# Editing a minibinder against a DUF11 domain-containing protein

Target, a DUF11 domain-containing protein from Sphingomonas: MLASLVMPALIAAAAQAAAPAVSLSSDVRREVTVVADGREKTVFEAPKSVVPGDRLIFTTRYANSGTRRADNVVVLNPLPKGVAWIGDASDGAQVSVDGGRTFGALSALRVTIGGTSRPATPADATHLRWTLAAVQPGAAGQVRYRGTVR

Starting minibinder: MRLVFQIGDKEIHVTEENGVFEFEHLGVTVFINMSPADITLEYVHDLIEYSVKDIEEKAREAANQ

All structures and binding effects here are computed estimates that await experimental confirmation.

## Step 1. E22->R

With E22->R in binder strand 3, the predicted interface is about as good as that of the parent, the best design so far. E22 has no stable contact with the target, and arginine only grazes target P20 and V22. Binder I32 loses its packing against target P78, and binder N33 its hydrogen bond to target S26, at no evident net cost. The parent stays.

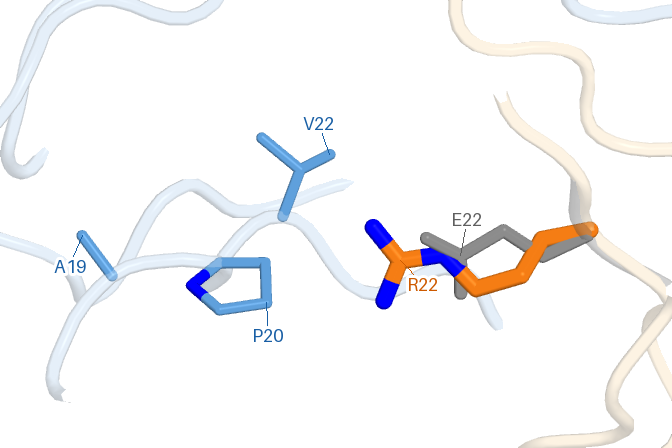
E22->R with the old side chain in gray, the new one in orange, and target A19, P20 and V22 in blue. Each close-up shows one of several predicted models, with close polar atoms joined by dashes; the text counts only contacts that most of the models share.

## Step 2. I32->S

The binder with I32->S, in strand 4, is a far weaker predicted hit than the parent. Isoleucine rests against target L76 and P78, whereas the serine variant cannot be placed reliably on the target. A small polar side chain probably covers this hydrophobic patch poorly.

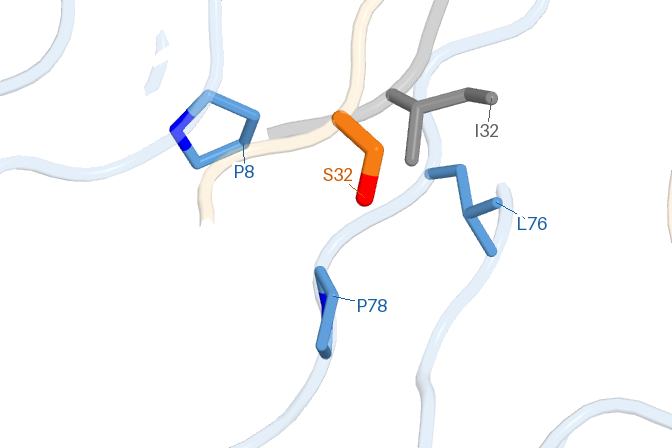
I32->S with target P8, L76 and P78.

## Step 3. I55->L

Versus the parent, the I55->L variant in helix 1 is probably the weaker binder. Isoleucine contacts target V74, R129 and T131, and leucine keeps only R129. The two are similar in size and hydrophobicity, so the branching of isoleucine seems to fit this surface better.

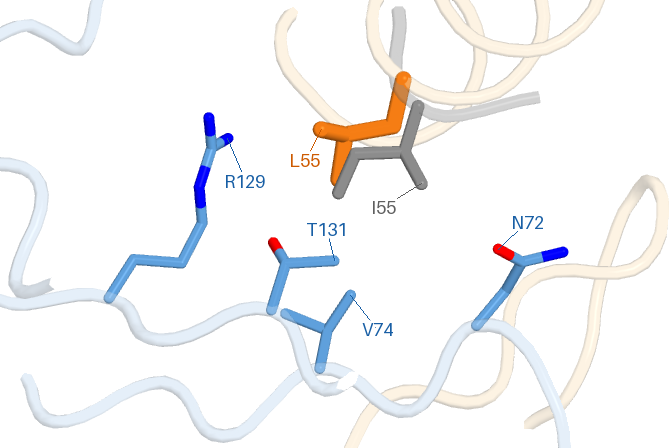
I55->L with target N72, V74, R129 and T131.

## Step 4. V28->L, V30->E, I32->F, I55->V

Relative to the parent, V28->L, V30->E and I32->F in strand 4, with I55->V in helix 1, make the predicted interaction far weaker. No dependable binding mode emerges. In the parent, V28 is peripheral, V30 and I55 both meet target V74, and I32 covers target L76 and P78. A charge or a bulky ring could disturb this nonpolar packing, but no single edit can be blamed.

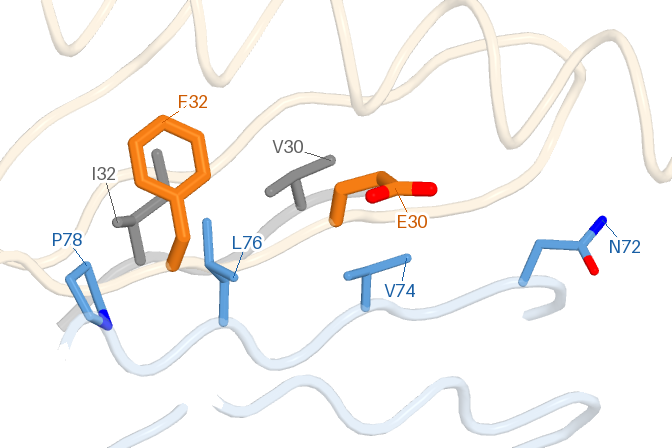
I32->F and V30->E, with the variant laid onto the parent's pose, beside target N72, V74, L76 and P78.

## Step 5. E17->D, F31->W, Y43->E, Y50->D

Together, E17->D, F31->W, Y43->E and Y50->D make for a worse predicted binder. In the binder's strands, D17 loses a marginal contact with target L24, while W31 keeps the contacts of F31. In its helix, E43 forms a salt bridge with target K81, and D50 still meets target R101 but lacks the tyrosine's hydrogen bond.

The binder shifts, gaining packing against target N72, F58 and H127 while losing hydrogen bonds to target N77 and R129. The losses apparently outweigh the gains, and the set is dropped.

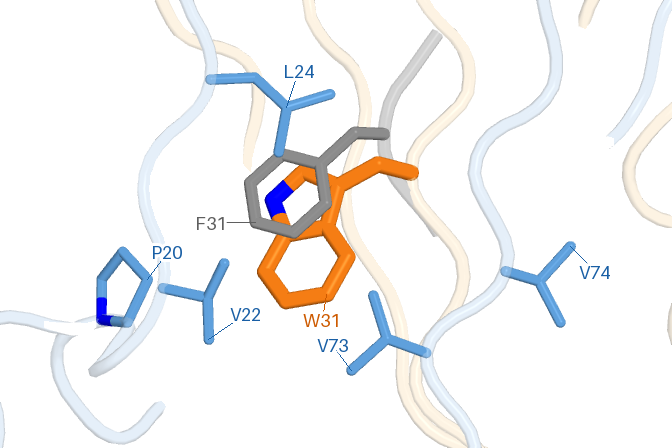
F31->W with target P20, V22, L24, V73 and V74.

## Step 6. I32->Y, M34->V, S51->I, A59->S

The predicted interface with I32->Y, M34->V, S51->I and A59->S is far worse than the parent's. Before the edits, binder I32 and M34 share target P78, binder S51 hydrogen-bonds to target R129, and binder A59 skims target N72. Isoleucine cannot make that side-chain bond, and tyrosine may crowd the patch, but the variant's placement is too uncertain to tell.

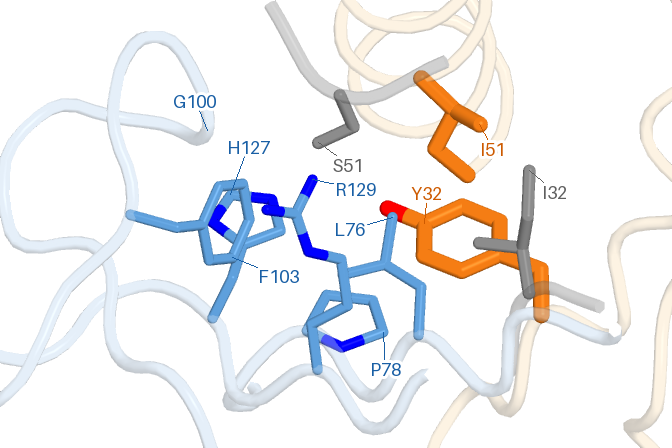
I32->Y and S51->I with target L76, P78, G100, F103, H127 and R129.

## Step 7. L47->D

The binder with L47->D, in helix 1, is predicted to be a much weaker hit than the parent. Leucine lies against target L76, and with aspartate there is no reliable docked arrangement. The likely cost is putting a carboxylate, which prefers water, against a nonpolar surface.

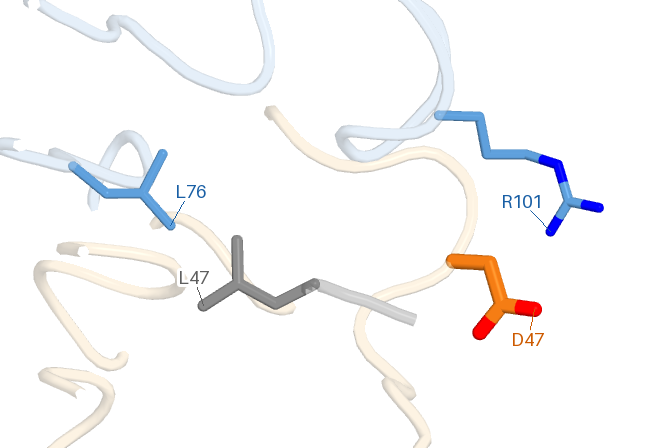
L47->D, with the variant laid onto the parent's pose, beside target L76 and R101.

## Step 8. I32->R

Versus the parent, the I32->R variant is probably by far the weaker binder. The strand 4 isoleucine covers target L76 and P78, and replacing it again leaves the complex poorly defined. Small serine and long, charged arginine fare alike, which suggests a need for hydrophobic character here.

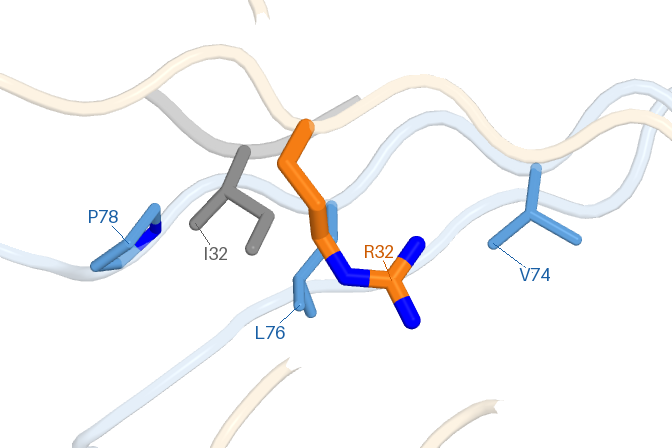
I32->R with target V74, L76 and P78.

## Step 9. Y43->E

Relative to the parent, Y43->E in helix 1 makes the predicted interaction far stronger. Tyrosine only brushes target L76, P78 and H127, while glutamate forms a salt bridge with target K81. The binder moves, bringing its V28, L47 and Y50 against target N72, H127 and G100, respectively. Binder I32 eases off target L76, and binder S51 loses its bond to target R129.

The charge pairing and the new seating plausibly share the credit. This edit was also in step 5, where its companions appear to have masked the benefit. The variant becomes the parent.

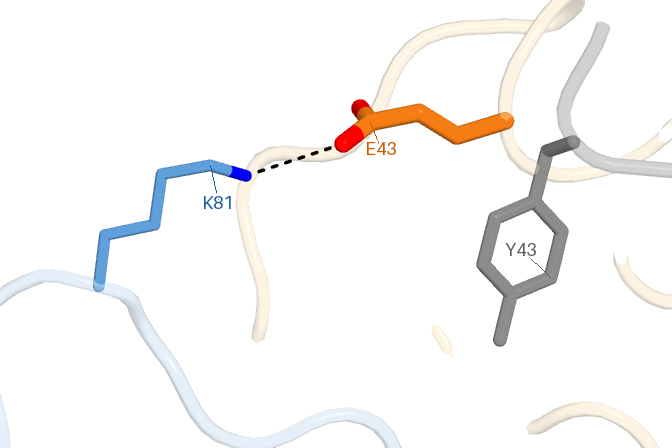
Y43->E, with the old binder laid onto the new pose, beside target K81.

## Step 10. G27->Q, V28->H, F31->M, N33->L

In and just before strand 4, G27->Q, V28->H, F31->M and N33->L make for a far worse predicted binder. Binder positions 27 and 28 keep their contacts, and the backbone pairing survives. However, M31 no longer reaches target V73, and L33 trades hydrogen bonds with target T60 and N77 for packing against target S26 and T60. Either loss may matter, as backbone pairing alone seems insufficient.

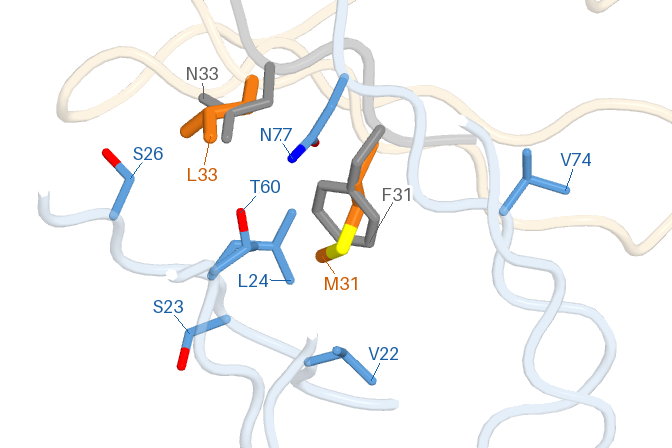
F31->M and N33->L with target V22, S23, L24, S26, T60, V74 and N77.

## Step 11. T29->W

The modelled interface with T29->W, in strand 4, is worse than the parent's. Tryptophan retains the backbone hydrogen bonds to target N72 and V74 and adds packing against target A19 and P20. These contacts do not explain the decline.

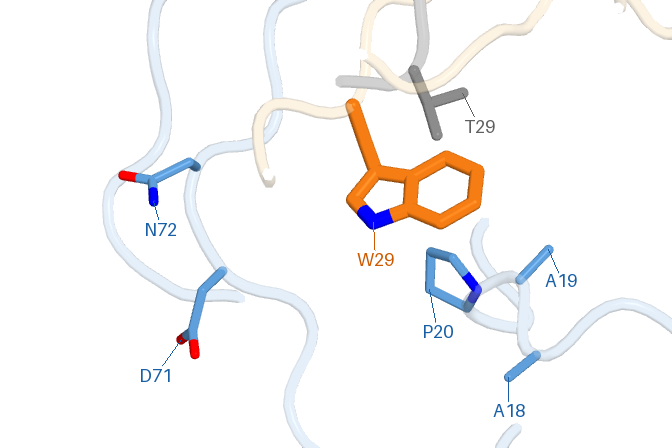
T29->W with target A18, A19, P20, D71 and N72.

## Step 12. T29->N, P36->N, D38->L, S51->R

The binder with T29->N, P36->N, D38->L and S51->R is a far weaker predicted hit than the parent. N29 adds a hydrogen bond to the backbone of target D71, N36 still meets target F58, and L38 has no lasting contact. Binder S51 only grazed target L76, whereas R51 presses against target L76 and F103 and bonds to the backbone of target G100 and R101. It also approaches target R129, so repulsion may outweigh the additions, although that edit is not tested alone.

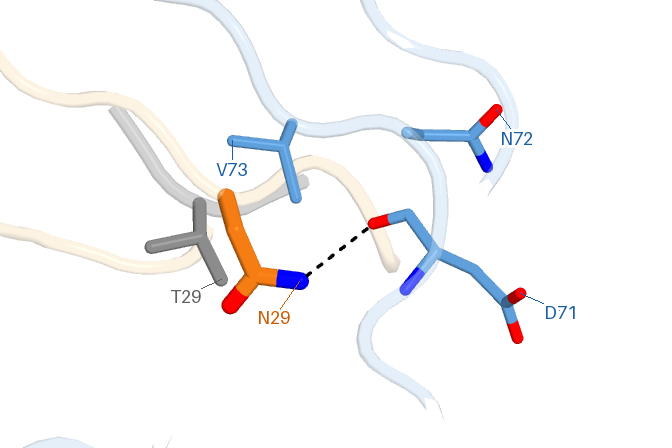
T29->N with target D71, N72 and V73.

## Step 13. L47->F

Versus the parent, the L47->F variant is expected to be a much weaker binder. Phenylalanine keeps the helix's contact with target H127 and adds target P78, while binder I32 regains target L76. The contacts offer no clear cause, though a rigid ring may fit less comfortably than leucine.

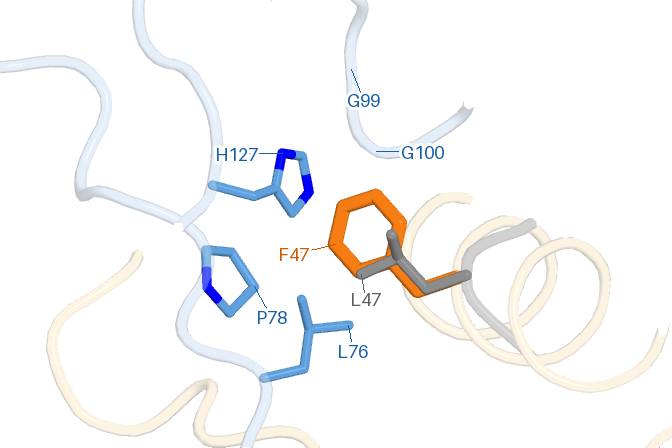
L47->F with target L76, P78, G99, G100 and H127.

## Step 14. T29->H, I32->W, A37->D, D38->T

Relative to the parent, T29->H, I32->W, A37->D and D38->T make the computed interaction far weaker. Contacts at binder positions 29 and 38 are unchanged. W32 leans more fully on target L76 and P78, D37 loses the alanine's contact with target P78, and the binder shifts. Bulk at 32 and charge at 37 are both plausible causes.

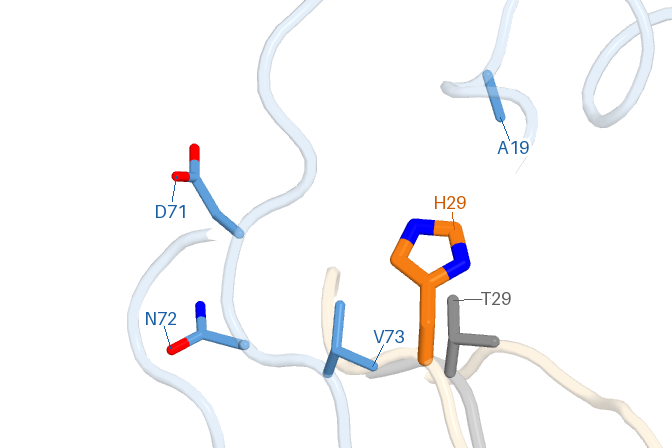
T29->H with target A19, D71, N72 and V73.

## Step 15. Y50->R

Against the target, Y50->R in helix 1 makes for a far worse predicted binder. Tyrosine lies against target G100 and R101 and hydrogen-bonds to the latter. Arginine still touches R101 but replaces that bond with a nearby positive charge, which probably repels it. Binder N33 also loses its hydrogen bond to target N77.

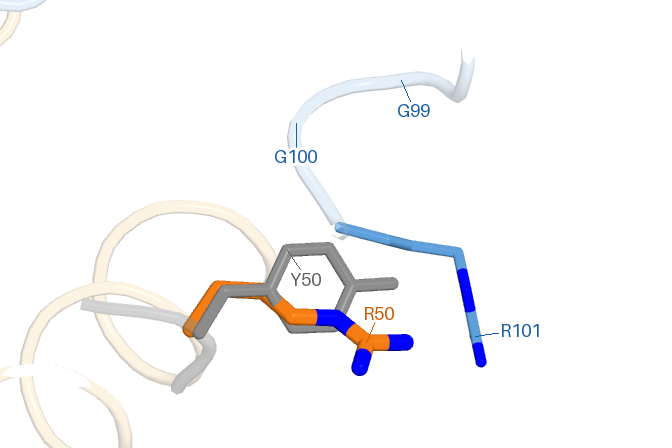
Y50->R with target G99, G100 and R101.

## Step 16. P36->G, A37->L, D38->P, E57->R

The predicted interface with P36->G, A37->L, D38->P and E57->R is better than the parent's. In the binder's loop, L37 extends the alanine's contact with target P78 to P80, while G36 gives up target F58. Binder P38 and the helix residue R57 have no stable target partner, and the salt bridge from binder E43 to target K81 disappears.

Leucine against two nonpolar proline rings is a plausible source of the gain, but loop shape or overall charge could also contribute. All four edits pass into the new parent.

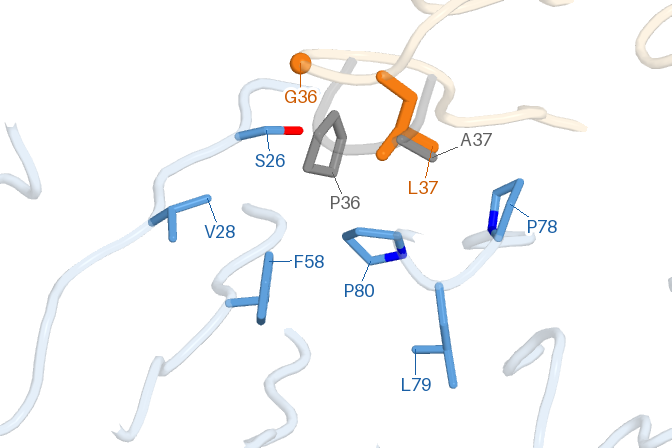
A37->L and P36->G with target S26, V28, F58, P78, L79 and P80.

## Step 17. I32->L

The binder with I32->L is predicted to be a hit comparable to the parent. Leucine settles against target L76, which isoleucine now only skims. The position seems to tolerate an aliphatic side chain of the same size. With no clear gain, I32 stays.

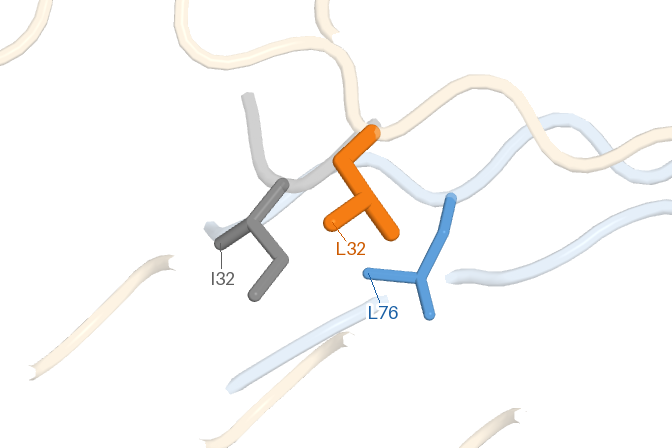
I32->L with target L76.

## Step 18. E22->D, E43->Q, L47->T, S51->L

Versus the parent, the variant with E22->D, E43->Q, L47->T and S51->L is probably much the weaker binder. Binder positions 22, 43 and 51 have little or no target contact before or after. T47 loses the leucine's packing against target H127, and binder N33 loses its hydrogen bond to target N77. Those losses could account for the result, but the edits are not separated.

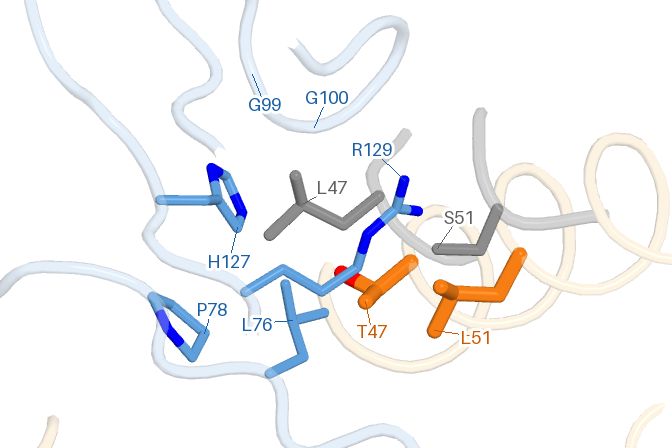
L47->T and S51->L with target L76, P78, G99, G100, H127 and R129.

## Step 19. S35->A

Relative to the parent, S35->A makes the predicted interaction neither noticeably stronger nor weaker. Either residue at this loop position only brushes target S26, so the hydroxyl seems to add little. The parent is kept.

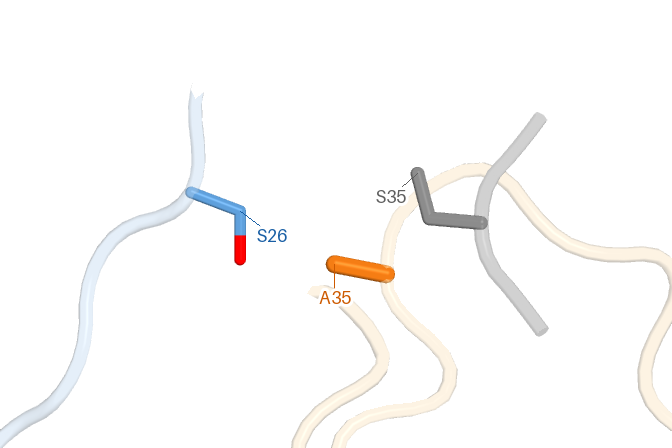
S35->A with target S26.

## The resulting design

The best design is that of step 16, carrying P36->G, A37->L, D38->P, Y43->E and E57->R. It is predicted to bind far better than the starting design, and its interface is modelled with confidence.

Final sequence: MRLVFQIGDKEIHVTEENGVFEFEHLGVTVFINMSGLPITLEEVHDLIEYSVKDIERKAREAANQ

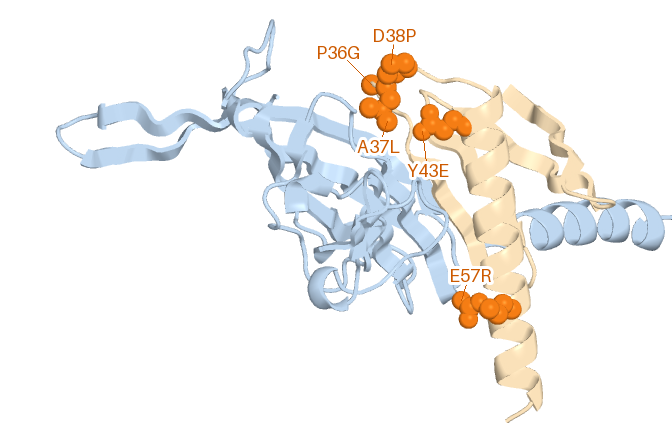
The whole final complex, with the target in pale blue, the binder in pale orange and side chains that differ from the start as orange spheres.

## What this target wants from a binder

The predictions favor a binder strand that pairs with target N72, V74 and L76 through the backbone of binder positions 29, 31 and 33. Along it, the preferred design has F31 against target V22, L24 and V73, and a polar N33 bonded to target S26, T60 and N77. Binder V20, V28 and V30 add compact packing, and position 32 does best with isoleucine or leucine.

Beyond the strand, the predictions favor nonpolar cover for target P78 and P80, supplied by binder M34 and L37, although L37 is tested only alongside other edits. In the binder's helix they favor leucine at 47 near target H127, tyrosine at 50 against target R101 and, in the starting pose, isoleucine over leucine at 55. Acidic side chains suit the nearby basic residues. Binder D54 pairs with target R129, and glutamate is much preferred to tyrosine at binder position 43, even though its bridge to target K81 is absent from the final model.

The predictions disfavor serine or arginine at binder position 32, aspartate or phenylalanine at 47, tryptophan at 29, and added positive charge beside target R101. Aromatic residues at 32 and arginine at 51 are also suspect, though seen only in combinations, and the final design does tolerate its own K58 near target R129. Several larger side chains add contacts yet lower predicted binding, so shape and charge appear to be better guides than extra contact alone.